Substitutions in a nanobody against a Vibrio acetyltransferase

Our target was a GNAT family N-acetyltransferase from Vibrio, with this sequence: MDDQKHRENWLCLTMTIRETGEKIGVTGFHLIDGVADVGYLILPQYHGLGFGTESLKALINWASNEQAITAFSAVVTEGNVGSENVLIKSGFSLKTVAPNAYKIGSKLYTDRIYSIENIVT

We started from this nanobody, numbered sequentially along its chain: QVQLVESGGGLVQPGGSLRLSCAASGFTISSFFMSWVRQAPGEGFEWVSSISGNSPIYDGDSAKGRFTTSRDDAKNTLYLQMSNLQPEDTGVYYCATTTRRFSVDGIYSWGQGTQVTVSS

The predicted pose of the binder on its target:
């Protein structure tokens, strides 16, 4: 695990393949009012290989056990089925759908907000 | 519609400096999670830095202390100021973005890259 810069309750960690040492992306969370808003960015060549799910599960386990964080939030854009499946496999449930959450050009997009609440470890 | 165009790469000697630019169109960069990544010859991608909305949030191991990520909202352009460049910094540098925040959407858009070569 490589060093990272912390700002305003932000945790960002480098994702590294254990066997090869390859750096494949970043994972982490922004802690807001006791809720860890999680995410990752995985380089395209490593998509679809289960690294998102593995990384997210490990992050949640670490945060709940080592940092006493019991609530997690994550967002995906509606229609991104692959990313929604990663959240479902990681234990998240859909909580809120936010239409018109952001815009690119003239197109408006809907956020689907997932959560894990009250993890007991 | 969404387009990212990197520029500013080139050949420099060890210890030199470069400023890379990423001109964005089709969206407003100040609202989005923006990253610089690079690929060295014969290697995988390496995350160089990230900036989210209001502040820088990530510097990779290799960039610690030598690279600065910034943006000019009026020009809708992301910058990477690189100093004290070494041969290990040689590679293609890409600008990438996801949605408006750190999320599980993956990379939404990815530029074509600009070549940086550090050679003595």
């Amino acid at each position: 695990m490589d060093d990272q810069k912390h700002r305003e309750n932000w945790l960002c960690l480098t994702m590294t393949i254990r066997e090869t040492g390859e750096k494949i992306g970043v994972t982490g969370f922004h802690l807001i009012d006791g809720v860890a808003d999680v995410g990752y960015l995985i380089l395209p060549q490593y998509h679809g290989l289960g690294f998102g799910t593995e990384s997210l599960k490990a992050l949640i386990n670490w945060a709940s056990n080592e940092q006493a964080i019991t609530a997690f939030s994550a967002v995906v854009t509606e229609g991104n089925v692959g990313s929604e499946n990663v959240l479902i496999k990681s234990g998240f449930s859909l909580k809120t759908v936010a239409p018109n959450a952001y815009k690119i050009g003239s197109k408006l997009y809907t956020d689907r907000i997932y959560s894990i609440e009250n993890i007991v470890t | 519609q969404v387009q990212l165009v990197e520029s500013g790469g080139g050949l420099v000697q060890p210890g030199g400096s470069l400023r890379l630019s990423c001109a964005a169109s089709g969206f407003t960069i100040s609202s989005f999670f923006m990253s610089w990544v690079r690929q060295a010859p014969g290697e995988g991608f390496e995350w160089v830095s990230s900036i989210s909305g209001n502040s820088p949030i990530y510097d990779g191991d290799s960039a610690k202390g030598r690279f600065t990520t910034s943006r000019d909202d009026a020009k809708n352009t992301l910058y990477l100021q690189m100093s004290n460049l070494q041969p290990e910094d040689t590679g293609v540098y890409y600008c990438a973005t996801t949605t408006r925040r750190f999320s599980v959407d993956g990379i939404y858009s990815w530029g074509q890259g600009t070549q940086v070569t550090v050679s003595s």

All the structures and binding effects here came from computation, and none was measured.

The first mutant carried R100V, F102W and V104N in the binder's CDR3. R100 had formed a salt bridge with target D111, F102 had nestled against target W10, G28 and their neighbours, and V104 had touched target Y40, S83 and L87. Together, the substitutions weakened predicted binding. No reliable pose emerged to tell us why, and the starting sequence remained our working design.

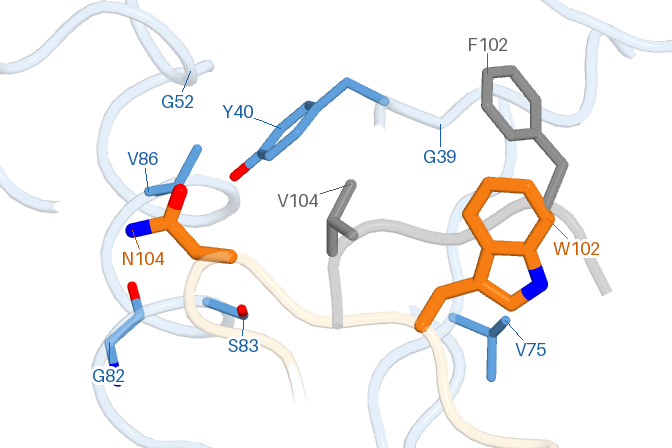
Here are F102W and V104N near target Y40 and S83, with old side chains gray, new ones orange and target residues blue. In every panel, a dashed line is a polar contact in that particular model; the text counts only contacts that most of the models share.

Next came D105Y and G106N. D105 had hydrogen-bonded to target T77 and N80, while G106 had no steady partner. The pair appeared severely detrimental to predicted binding. The mutant could not be placed with confidence, so the loss of the aspartate's hydrogen bonds was only a possible cause.

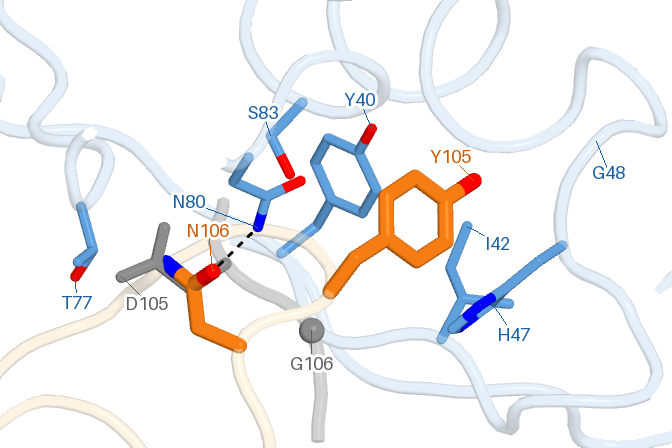
D105Y and G106N are shown with target H47, T77 and N80.

R100Y, F102L and V104M returned us to the salt bridge with target D111 and the two hydrophobic side chains beside target Y40. The prediction placed this mutant below the working design. Again we had no trustworthy pose, and could not apportion the blame.

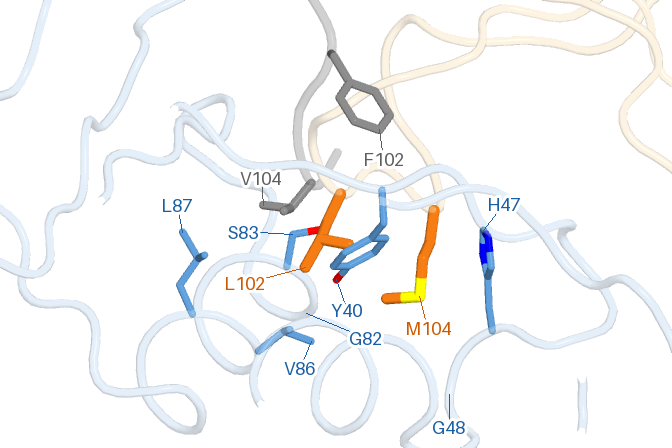
F102L and V104M are drawn near target Y40, S83 and L87.

Then we had F32W in CDR1 with R100P. F32 had rested against target I104, and R100 had touched target A101 and Y102 as well as D111. Given these substitutions, the model expected improved binding, and both entered the working design. W32 reached target Y102 as well as I104, while P100 kept the Y102 contact without the salt bridge. The broader ring may have buried more surface, or proline may have steadied the loop.

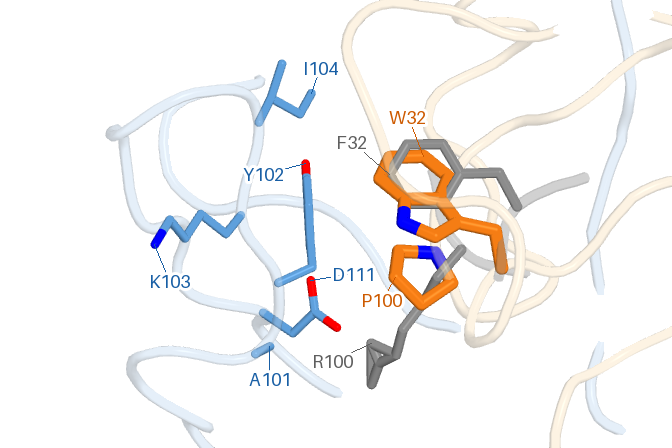
R100P and F32W appear beside target Y102, I104 and D111.

The following mutant combined F33I, T98S and T99V, whose old side chains had touched target W10, L41 and Y102, respectively. Against the target, this made for an essentially unchanged binder in the prediction, and it was not kept. The pose shifted: I33 met target L41, S98 only grazed it, and V99 stayed on target Y102. Gains and losses across the interface perhaps cancelled.

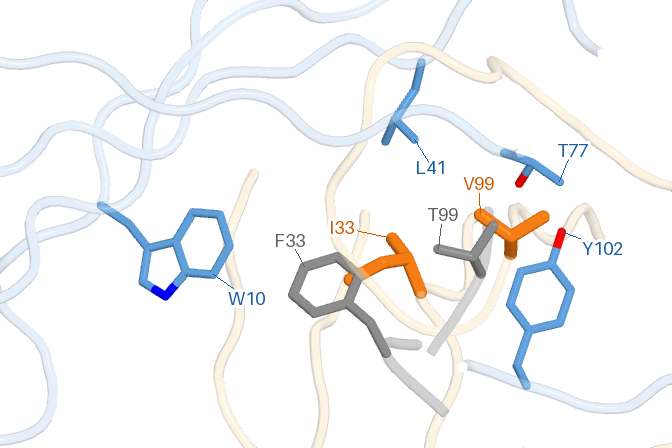
T99V and F33I are shown with target W10, L41 and Y102.

What about F102L with G106L? F102 had lain against target W10, G28 and V38 through Y40, while G106 had just brushed target Y40 and H47. These substitutions weakened modelled binding. L106 leaned on target H47, but L102 lost target G28 and Y40, and binder V104 and I107 also lost packing. Leucine probably filled the site less well than a flat ring, though replacing the glycine could also have strained the loop.

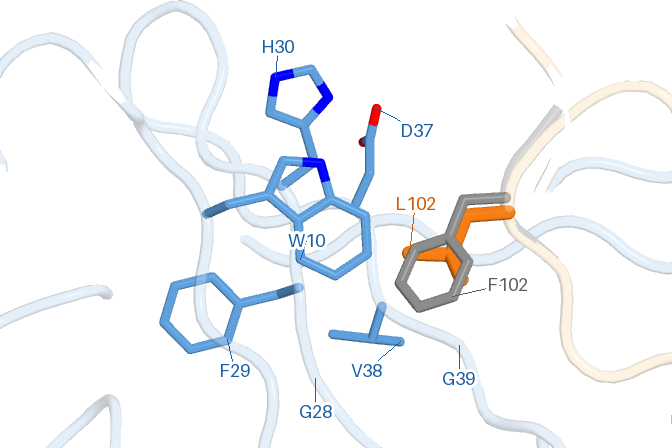
F102L is seen among target W10, G28, V38 and G39.

F33M, S103F and I107F came together. F33 had touched target W10, and I107 target L41 and I42. S103 had sat against target V75, with a hydrogen bond between its backbone and that of target Y40. The combination appeared highly detrimental to computed binding. It yielded no dependable pose, so crowding by the new rings remained a guess.

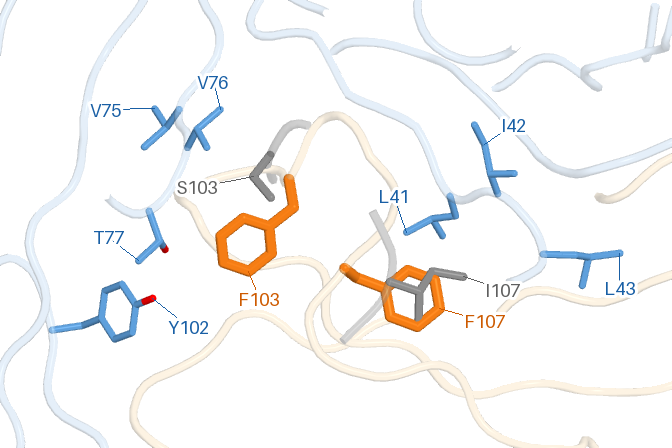
S103F and I107F are drawn with target L41, I42 and V75.

Another mutant carried D59S, F102L and S103D. D59, in CDR2, had no consistent contact, whereas F102 and S103 had both engaged the target around Y40. The calculation put it far below the working design. Without a credible pose, I could only suspect the missing ring, or the cost of a charge beside hydrophobic target V75.

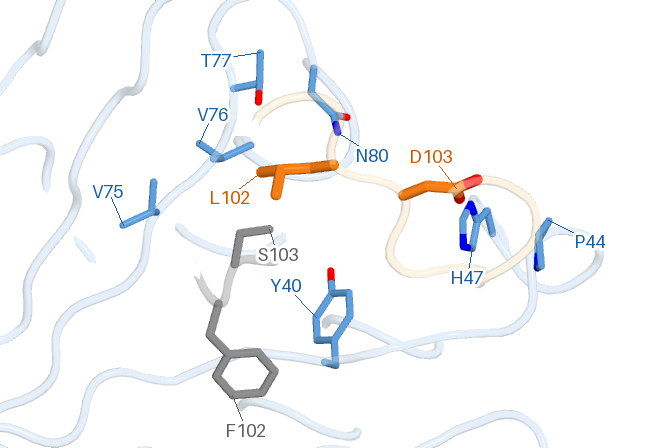
F102L and S103D appear near target Y40, V75 and T77.

We moved on to G26K and T98K. G26, in CDR1, had skimmed target I104 and G105, and T98 had rested on target L41. With these lysines, the model expected diminished binding. K26 made a backbone hydrogen bond with target G105, and K98 bonded to the backbone of target Y40, but binder D105 lost its packing against target T77. The new bonds may not have repaid the cost of partly burying a charge.

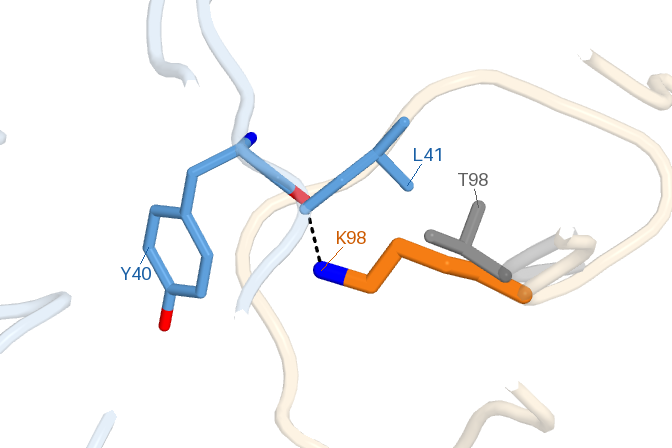
T98K is shown beside target Y40 and L41.

Then came V104G and D105N. V104 had touched target V38, Y40 and L87, its backbone bonding to target Y40, V75 and S83, while D105 had bonded to target T77 and N80. The pair made for a worse predicted binder. In a shifted pose, both positions had nearly let go, and binder S103 lost its backbone bond to target Y40. I took this stretch to be an anchor, though either substitution could have loosened it.

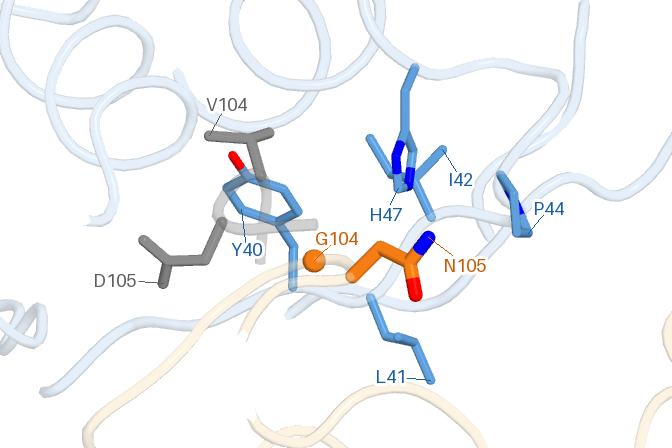
V104G and D105N are drawn with target Y40, I42 and H47.

G26T and F102W altered the glycine near target G105 and the ring between target W10 and Y40. They left predicted binding about where it was, and neither was carried forward. T26 made a backbone bond with target G105, and W102 reached target L41 and bonded to the backbone of target D37. Binder W47, however, lost target L41, which may have offset the gains.

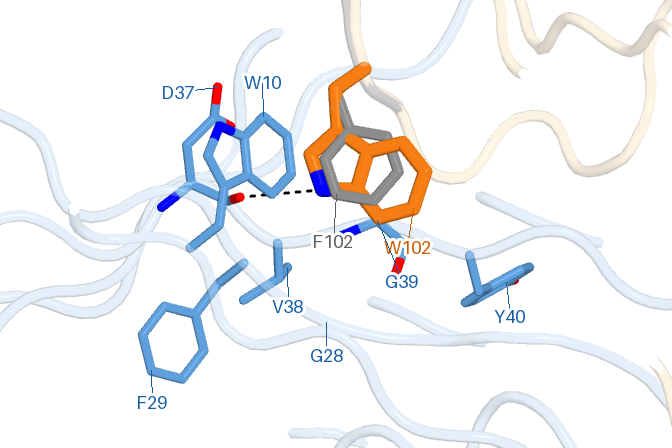
F102W appears among target W10, D37 and Y40.

The next mutant joined Y58F, T99P and F102W. Y58, in CDR2, had touched target W10, T99 had touched target Y102, and F102 had occupied its site by target G28 and G39. This set appeared beneficial to predicted binding, and became the working design. The pose moved, with F58 against target C12, L13, T14 and V26, and P99 still on target Y102. W102 added target C12 and L41 and bonded to the backbone of target G28, while the binder's framework residues F45, E46 and W47 picked up target K23 and I24. Since tryptophan had brought no gain in other company, any benefit from it probably depended on this new seating.

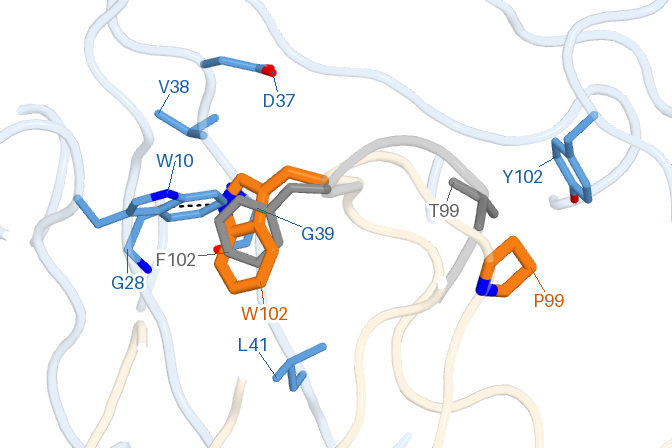
F102W and T99P are shown with target W10, G28 and Y102.

P100I and D105Y followed. P100 had by then only brushed target Y102, while D105 still bonded to target T77 and N80. The model ranked this mutant far beneath the working design. The pose shifted, I100 made little contact, and Y105 formed backbone bonds with target V75 and T77 but lost target N80. Tyrosine was plausibly a poor match for that polar spot, although it was never tested alone.

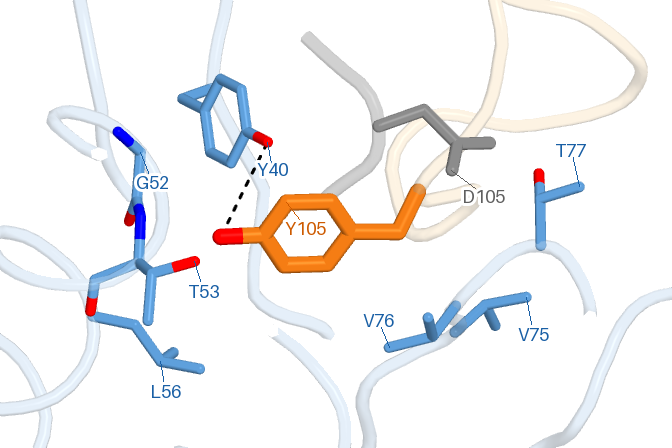
D105Y is drawn near target V75, V76 and T77.

We then had W102F with I107V. W102 had spanned its site and bonded to target G28, and I107 had touched target L41, I42 and P44, with a backbone bond to I42. Given this pair, the model expected greatly diminished binding. F102 lost the hydrogen bond and target C12, Y40 and L41, V107 kept only target L41, and framework contacts fell away. Shrinking both side chains seemed to have loosened the wider interface.

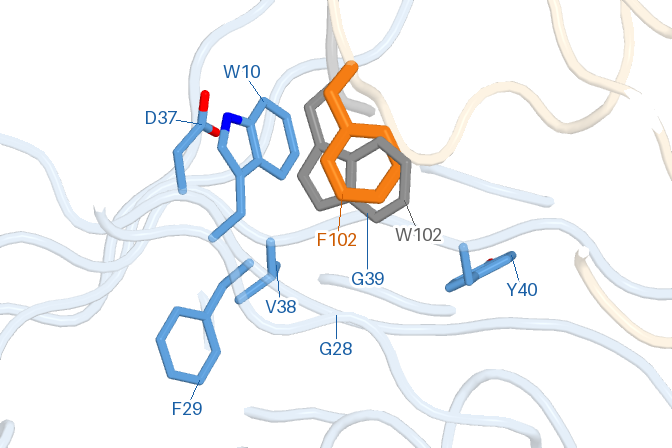
W102F is seen among target W10, G28 and Y40.

T98A was paired with I107V. T98 had only grazed target L41, whereas I107 had lain along target L41, I42 and P44. These made for a better predicted binder, and both were kept. A98 still grazed target L41, V107 retained the isoleucine's contacts, and binder E46 lost its salt bridge to target K23, so the contacts did not explain the gain. Valine's acceptance here did suggest that the previous mutant had suffered mainly from losing W102.

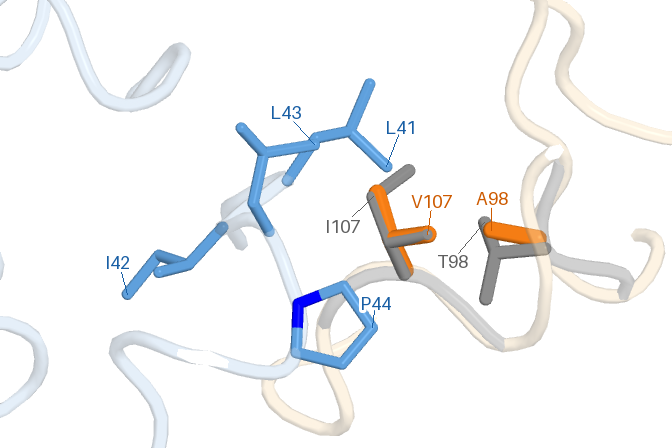
I107V and T98A appear beside target L41, I42 and P44.

That gave us the best design, carrying F32W, Y58F, T98A, T99P, R100P, F102W and I107V. It had a confidently modelled interface and was predicted to bind far better than the start.

Its sequence was: QVQLVESGGGLVQPGGSLRLSCAASGFTISSWFMSWVRQAPGEGFEWVSSISGNSPIFDGDSAKGRFTTSRDDAKNTLYLQMSNLQPEDTGVYYCATAPPRWSVDGVYSWGQGTQVTVSS

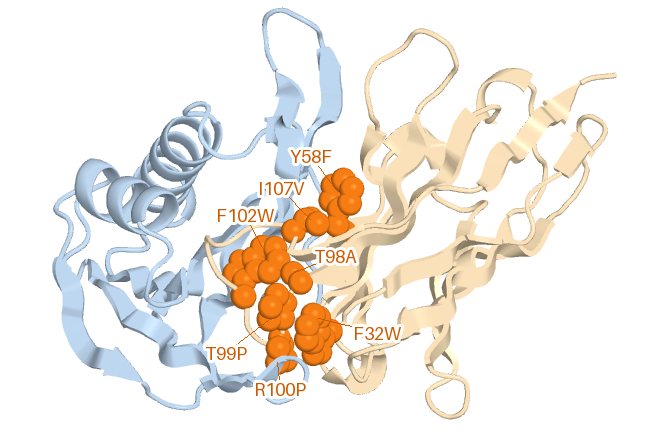
The whole complex shows the target in pale blue and the binder in pale orange, with side chains changed from the start as orange spheres.

So what did this target want? The predictions favored an interface carried by binder residues 102 to 105. That meant a large aromatic at 102, preferably tryptophan when it could bond to target G28, and a small serine at 103 pairing backbones with target Y40. It meant valine at 104 against target L87, and aspartate at 105 bonding to target T77 and N80. Around that core, the favored combination had valine at 107 along target L41 and I42, alanine at 98, prolines at 99 and 100 beside target Y102, tryptophan at 32 on target I104, and phenylalanine at 58 against target C12 and V26.

The predictions disfavored binders with leucine at 102, bulk or charge at 103, replacements at 104, 105 or 106, or lysines at 26 and 98. Because every substitution came with others, these were preferences among combinations, and extra contacts alone did not guarantee better predicted binding.